User: The target is a DNA-binding protein of the MmcQ/YjbR family.

Target sequence: MGRSCRAVLSVGWLSVSAMTLDDVIAHCLAKPGAEESYPWGDEELVCKVGGKAFAFIGLSAKTVGVKSGVDAEDAAEWRDRFPDDITVSAYIGRYGWNRVDLGGRVPEDDVRELLDRSYDAIVAKLPKSKRPVV

Starting antibody Fv, numbered sequentially along each chain: VH: EVQLVQSGAEVKKPGESLKISCKGSGYDFIGHAIGWVRQMPGKGLEWMGIIYFLAGRTRYSPSFQGQVTISADKSITTAYLQWSSLKASDTAMYYCARRDKGDGNALAYWGQGTLVTVSS VL: DIVMTQTPLSSPVTLGQPASISCRSSQSVYDDDFGDVLSWLQQRPGQPPRLLIYKVSNRVSGVPDRFSGSGAGTDFTLKISRVEAEDVGVYYCMQRVQHPYTFGGGTKVEIK

Predicted complex (target, then binder):
Amino acid sequence: MGRSCRAVLSVGWLSVSAMTLDDVIAHCLAKPGAEESYPWGDEELVCKVGGKAFAFIGLSAKTVGVKSGVDAEDAAEWRDRFPDDITVSAYIGRYGWNRVDLGGRVPEDDVRELLDRSYDAIVAKLPKSKRPVV
Amino acid sequence: EVQLVQSGAEVKKPGESLKISCKGSGYDFIGHAIGWVRQMPGKGLEWMGIIYFLAGRTRYSPSFQGQVTISADKSITTAYLQWSSLKASDTAMYYCARRDKGDGNALAYWGQGTLVTVSS
Amino acid sequence: DIVMTQTPLSSPVTLGQPASISCRSSQSVYDDDFGDVLSWLQQRPGQPPRLLIYKVSNRVSGVPDRFSGSGAGTDFTLKISRVEAEDVGVYYCMQRVQHPYTFGGGTKVEIK
């Protein structure tokens, strides 16, 4: 409570809230060819392109699973930057998937980058016939 | 026991507003999306749209986008289908159906239907 | 939108004889997680629709084993091995692989 106004001003743009759950949903589903699905129940929104998942959105947990590298070691760079808020995804972490806590300190721009990279990685592996038309 | 109970039959005139309801009971209401289906007299089934409560998203079939509003009051476990200005062509039976959880199960639970008659 | 085409439009059947209903989709209804996401509904006169079969061939609990579903890709079939009086009604196929969900036009089964 006694923190100075200068500290707040110097961190003003850096203190921009983490991307909201609604913002993550909107960003994912705006991607070309993105389809929303709820394969396991309404608590997890799975965003797919060409039939493959590129984001796993935990609607109650307020998390998003994203492909963050080609394998677990590659994906670890993101976990090293945000060790409190980015963790290995259960079951698929060895394939480079991380889980991002949306209520934490990961800046909005970094969340957007993670989502964009996950989408691009999945599209790059699709057969040409399943790739979205740009 | 899962139940979907719809509001009673309606007789309306063109230009009137209407809101019909579908009350769910016997399950975790917000965990299961509710869809709406139209059946015009003597015709087949038409998907109108669906509301996903946890995502806060509503998806409409293109022919119904802008023609109806799908909404809910989660505190009374009720979904709604609403018109701001009815047309005679809105005369139909309207069903609500609950989306099942898991591996692509279709709509196993249906309301009894609400007959809407719109005539001058 | 995925168009679902049913044939025949009407299937008058002698009691105890089989009925076969075809459903063709304009594109694949295949999902990587669930396979073909194709359901069959029954609507008896004056009643709401009732789910009979989901994921092509899985009967809902309480549905008699005279109902069977088959098919893959874009071509699907519902069979009733021996039609009974209670089977009179309209049968619909439905896809839920993508929005908007769509139904076939219906096949009326009736006793001749």

All structures and binding outcomes here are computed predictions, not experimental measurements.

What happens with aspartate in place of heavy-chain Tyr52 and glutamate in place of heavy-chain Arg57?

Expert: This mutant ranks far worse, so the start remains the running best. In CDR-H2, Tyr52 rests against the target's Tyr38, while Arg57 lies against the target's Leu29 and forms a salt bridge with its Glu36. The mutant cannot be placed reliably. Adding acids near Glu36 probably causes repulsion, though neither mutation can be blamed alone.

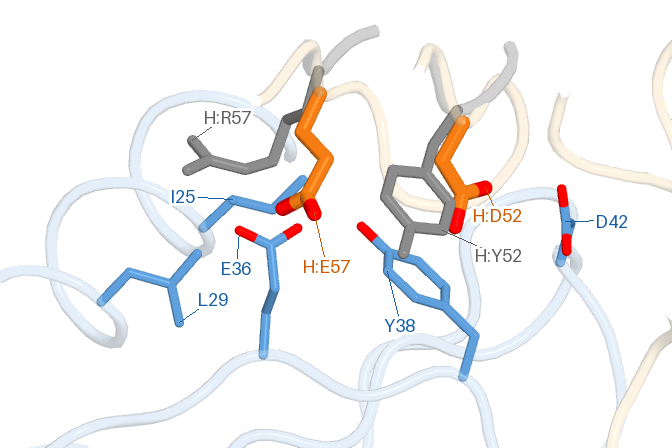
Heavy-chain Asp52 and Glu57 are overlaid on the earlier pose near target Leu29, Glu36 and Tyr38, with old side chains gray, new ones orange and target residues blue. In every panel, a dashed line is a polar contact in that particular model; the text follows the consensus of the predictions, so the two can differ.

User: What about serine in place of heavy-chain Ala33, with leucine in place of light-chain Asp33?

Expert: The predicted effect is positive, and both mutations carry forward. In CDR-H1, serine keeps alanine's backbone hydrogen bond to target Asp42 and also bonds to it through its hydroxyl. In CDR-L1, leucine stays against target Trp40 and trades a salt bridge to target Lys48 for nonpolar contact with target Val46 and Phe56. Light-chain Asp32 picks up that lysine. Either mutation could account for the gain.

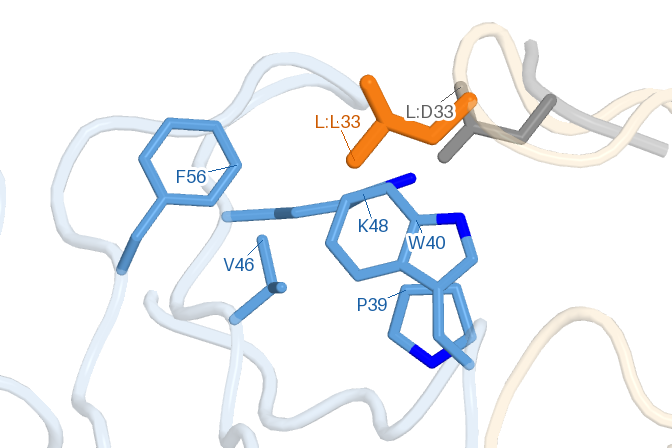
Leucine in place of light-chain Asp33 is shown with target Trp40, Val46, Lys48 and Phe56.

User: And glutamine in place of that light-chain Leu33?

Expert: It ranks worse, so leucine stays. Glutamine still meets target Trp40 and hydrogen-bonds to target Lys48, but loses the target's Val46 and Phe56. A polar amide seems a poorer match for this hydrophobic patch.

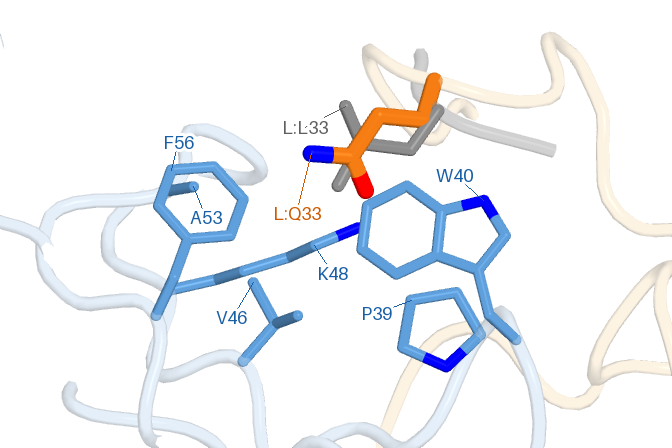
Glutamine in place of light-chain Leu33 is shown with target Trp40, Val46, Lys48 and Phe56.

User: How does lysine in place of heavy-chain Gly31 fare?

Expert: This mutant ranks better and becomes the running best. The CDR-H1 glycine only grazes target Asp42, whereas lysine lies along target Glu43 and forms a salt bridge with it. A long, positive side chain appears to suit this acidic loop.

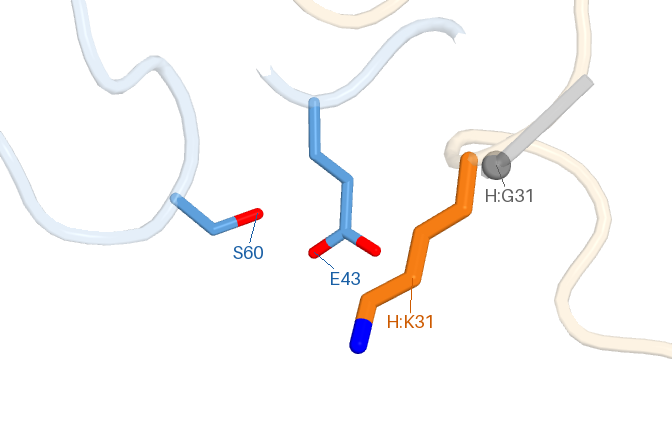
Lysine in place of heavy-chain Gly31 is shown with target Glu43 and Ser60.

User: What about threonine in place of heavy-chain Arg57, with glutamate in place of heavy-chain Gly104?

Expert: The predicted effect is negative, and neither is kept. Threonine hydrogen-bonds to target Glu36 but gives up arginine's salt bridge and its reach to target Leu29. Position 104, in CDR-H3, has no lasting contact before or after. That points toward position 57, although the pair does not isolate it.

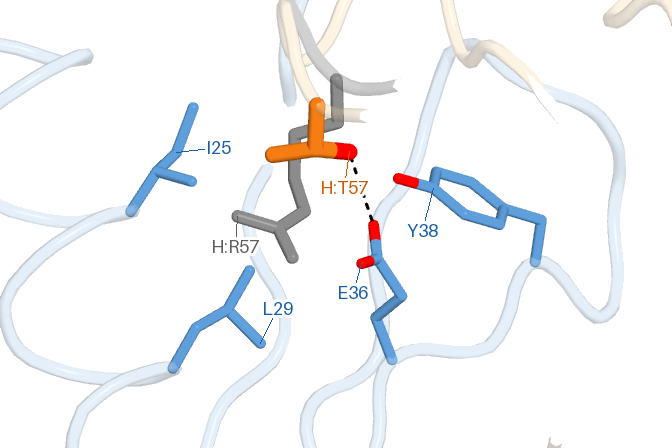
Threonine in place of heavy-chain Arg57 is shown with target Leu29 and Glu36.

User: What does aspartate in place of heavy-chain Gly102 do?

Expert: It ranks about the same, and glycine stays. This CDR-H3 glycine just brushes target Trp40, and aspartate finds no consistent partner, so there seems little to gain or lose.

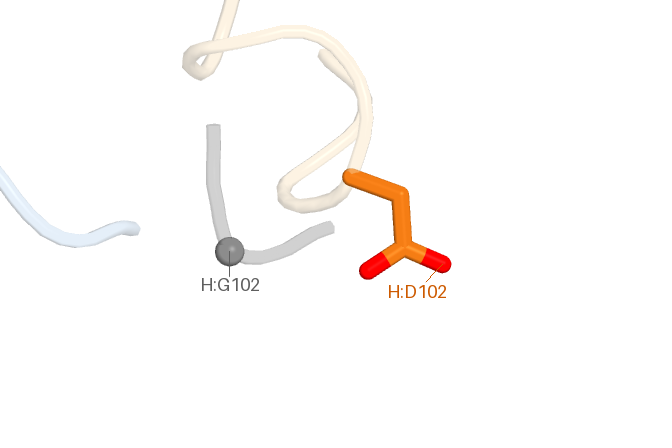
Aspartate in place of heavy-chain Gly102 is shown with the old binder overlaid on the new pose and no target residue close enough to draw.

User: And glycine in place of heavy-chain Ser33?

Expert: The predicted effect is neutral, so serine remains. Glycine loses the hydroxyl's bond to target Asp42 but keeps the backbone bond, while heavy-chain Asn105 gains hydrogen bonds to the backbone of target Tyr38 and Gly41. Either the hydroxyl adds little or those bonds compensate.

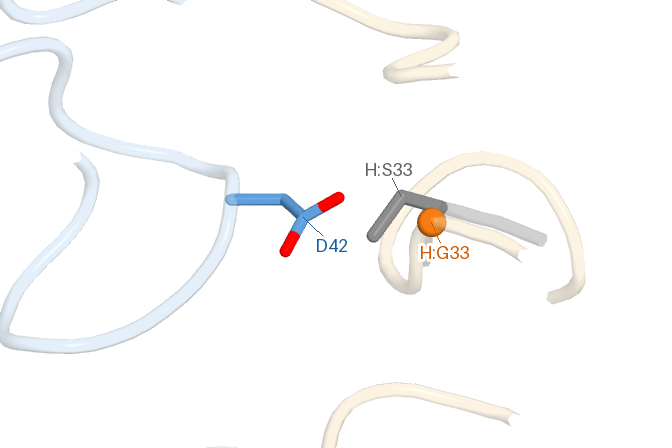
Glycine in place of heavy-chain Ser33 is shown with target Asp42.

User: How about tryptophan in place of light-chain Asp32?

Expert: That ranks worse and is set aside. The CDR-L1 aspartate forms salt bridges with target Lys48 and Lys52. Tryptophan instead leans on target Ala53 and Phe56, and light-chain Leu33 loses touch with Lys48. The bulky ring may unsettle its neighbour, but this mutant cannot separate added size from lost charge.

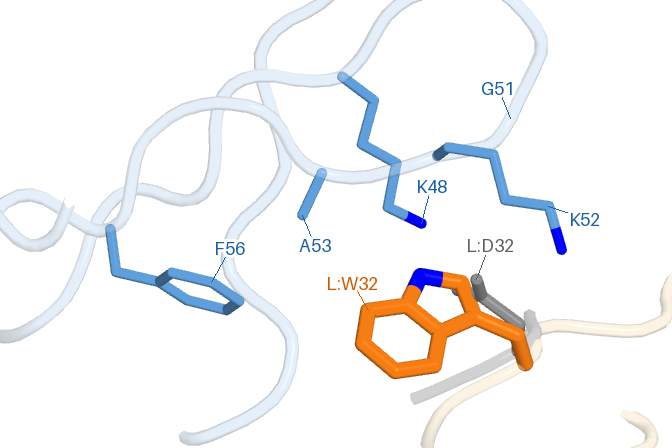
Tryptophan in place of light-chain Asp32 is shown with target Lys48, Lys52, Ala53 and Phe56.

User: What happens with valine in place of heavy-chain Ala55?

Expert: The predicted effect is strongly negative, so alanine stays. This CDR-H2 methyl group nestles against target Tyr38 and Leu59. Valine keeps Tyr38 but touches target Ile25 instead of Leu59. That exchange hardly explains so large a drop, though the space may be too tight for a branched side chain.

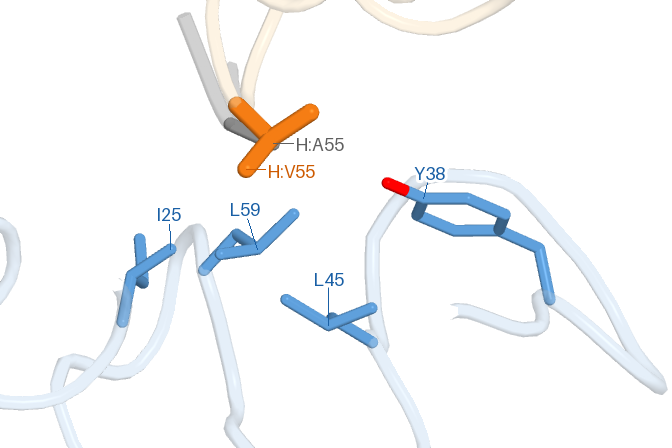
Valine in place of heavy-chain Ala55 is shown with target Ile25, Tyr38 and Leu59.

User: And leucine in place of heavy-chain Arg57, with lysine in place of heavy-chain Gly102?

Expert: Together they rank far worse, and both are dropped. No dependable binding arrangement emerges, so the new contacts are unknown. Leucine cannot reproduce arginine's salt bridge to target Glu36, a plausible cause, but lysine may also interfere where glycine skims target Trp40.

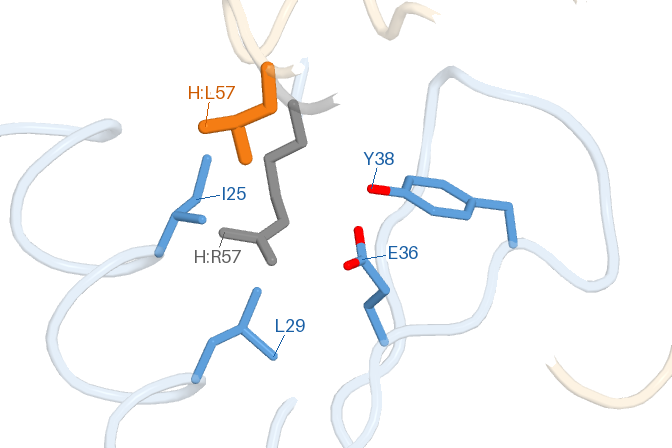
Leucine in place of heavy-chain Arg57 is overlaid on the earlier pose near target Leu29 and Glu36.

User: What about asparagine in place of heavy-chain Leu54?

Expert: It ranks far worse, leaving leucine in place. In CDR-H2, leucine sits against target Glu43 and Leu59, while the mutant's position on the target is uncertain. Asparagine is similar in size but polar, which suggests that nonpolar contact matters here.

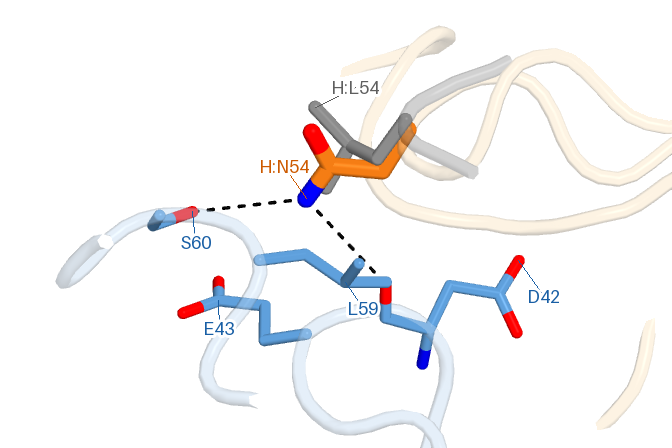
Asparagine in place of heavy-chain Leu54 is shown with target Asp42, Glu43 and Leu59.

User: How does tyrosine in place of heavy-chain Arg59 do?

Expert: Its predicted effect is strongly negative, and arginine is retained. This CDR-H2 arginine joins heavy-chain Arg57 in pairing with target Glu36, whereas tyrosine makes no sustained target contact. Losing hold of Glu36 from this position is the likely cost.

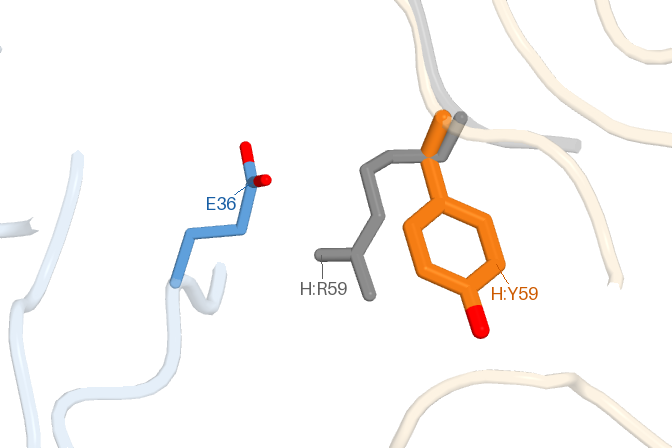
Tyrosine in place of heavy-chain Arg59 is shown with target Glu36.

User: And valine in place of light-chain Phe34?

Expert: This ranks better and becomes the running best. Both side chains meet target Pro39 and Trp40 from CDR-L1, and heavy-chain Arg99 loses its salt bridge to target Asp42, so the contacts do not explain the gain. The smaller side chain may simply fit this target loop more easily.

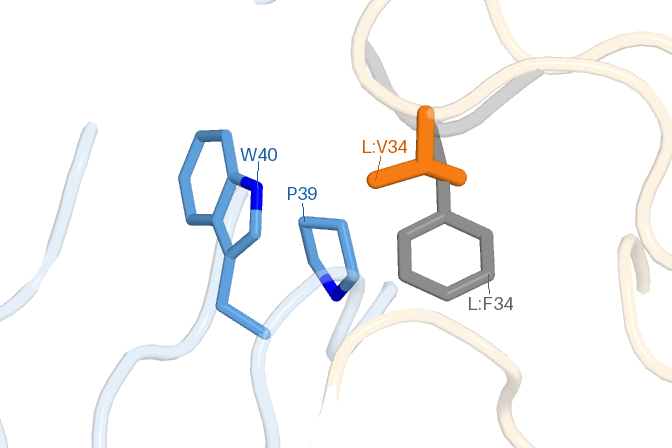
Valine in place of light-chain Phe34 is shown with target Pro39 and Trp40.

User: What does proline in place of light-chain Asp32 do?

Expert: The ranking is essentially unchanged, and aspartate stays. Proline gives up the salt bridges to target Lys48 and Lys52 and scarcely reaches target Gly51. Meanwhile, light-chain Leu33 shifts from target Pro39 and Lys48 to Phe56, and heavy-chain Arg99 bonds to the backbone of Pro39. The bridges seem dispensable, making bulk the likelier problem with tryptophan.

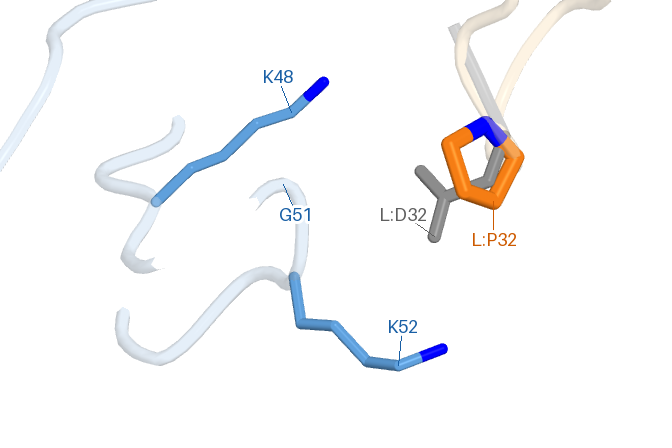
Proline in place of light-chain Asp32 is shown with target Lys48, Gly51 and Lys52.

User: How about valine in place of light-chain Leu33?

Expert: The predicted effect is negative, so leucine is kept. In the running best it spans target Pro39, Trp40, Val46 and Lys48, while valine reaches only Pro39 and Trp40. Light-chain Asp32 also loses its bridge to target Lys52. Alongside the glutamine result, this suggests the position needs length as well as hydrophobicity.

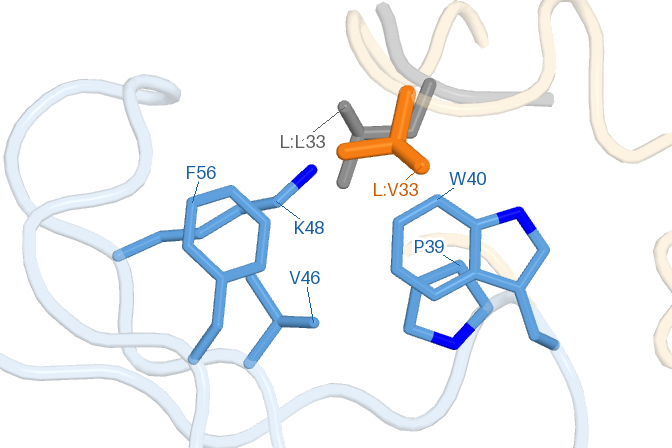
Valine in place of light-chain Leu33 is shown with target Pro39, Trp40, Val46 and Lys48.

User: What about asparagine in place of heavy-chain Arg59, with phenylalanine in place of light-chain Leu33?

Expert: The pair ranks about level and is not carried forward. Asparagine holds target Glu36 through a hydrogen bond instead of a salt bridge. Phenylalanine loses target Val46 but adds target Ala53 and Phe56. Elsewhere, heavy-chain Lys31 loses its bridge to target Glu43, as does light-chain Asp32 to target Lys48. Both mutations may be tolerated, or one may offset the other.

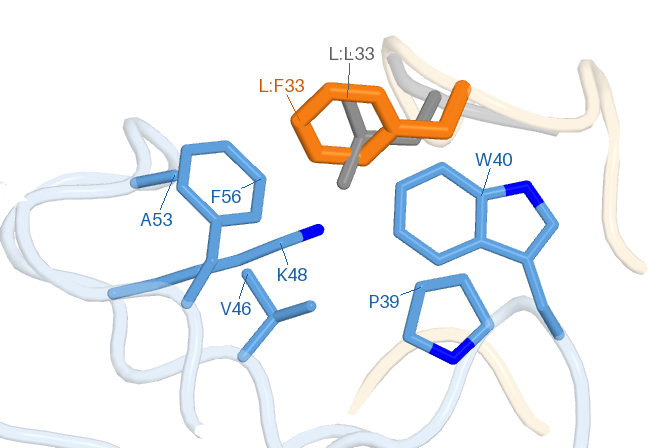
Phenylalanine in place of light-chain Leu33 is shown with target Trp40, Val46, Ala53 and Phe56.

User: And lysine in place of heavy-chain Arg57?

Expert: It ranks worse, so arginine stays. Lysine still lies against target Leu29 and Glu36 but forms no salt bridge. Positive charge alone seems insufficient, and arginine's longer reach and broad guanidinium group probably meet the carboxylate better.

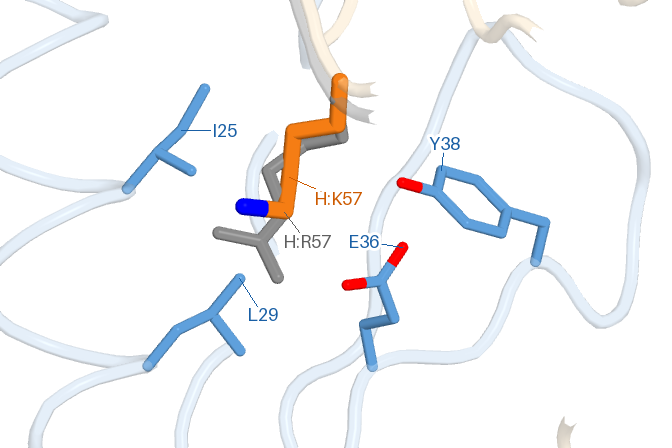
Lysine in place of heavy-chain Arg57 is shown with target Leu29 and Glu36.

User: Which design is best overall, and what does this target want from a binder?

Expert: The best carries lysine in place of heavy-chain Gly31, serine in place of heavy-chain Ala33, leucine in place of light-chain Asp33 and valine in place of light-chain Phe34. It ranks far better than the start, and its interface is predicted with confidence.

Its sequence: VH: EVQLVQSGAEVKKPGESLKISCKGSGYDFIKHSIGWVRQMPGKGLEWMGIIYFLAGRTRYSPSFQGQVTISADKSITTAYLQWSSLKASDTAMYYCARRDKGDGNALAYWGQGTLVTVSS VL: DIVMTQTPLSSPVTLGQPASISCRSSQSVYDDLVGDVLSWLQQRPGQPPRLLIYKVSNRVSGVPDRFSGSGAGTDFTLKISRVEAEDVGVYYCMQRVQHPYTFGGGTKVEIK

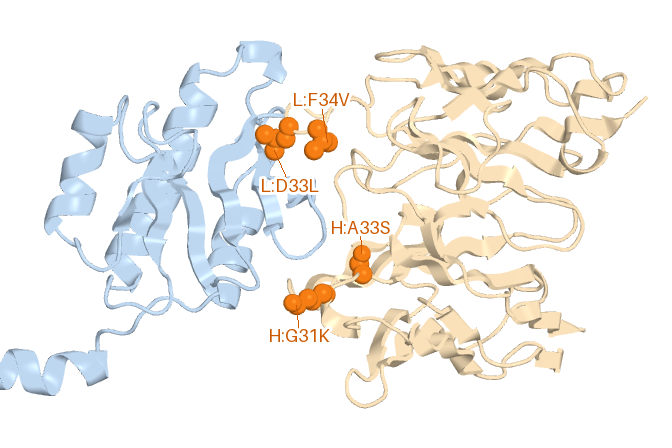
The whole complex shows the target in pale blue and the binder in pale orange, with side chains that differ from the start as orange spheres.

On the heavy chain, the predictions favor partners for the target's acids: arginine at 57 and 59 for Glu36, lysine at 31 for Glu43, and a small residue at 33 whose backbone bonds to Asp42. They also favor nonpolar leucine at 54 and compact alanine at 55 against target Leu59. Heavy-chain Tyr52 and Arg99 engage target Tyr38, though neither is varied alone.

On the light chain, they favor hydrophobic side chains around target Pro39 and Trp40, with leucine's reach at 33 and valine over phenylalanine at 34. Aspartates at 31 and 32 pair with the target's lysines, although proline serves about as well at 32.

The predictions argue against replacing heavy-chain Arg57, even with lysine, or putting acids at heavy-chain 52 and 57 together. They also disfavor a polar residue at heavy-chain 54, extra bulk at 55 and tyrosine at 59, along with tryptophan at light-chain 32 and a short or polar side chain at light-chain 33.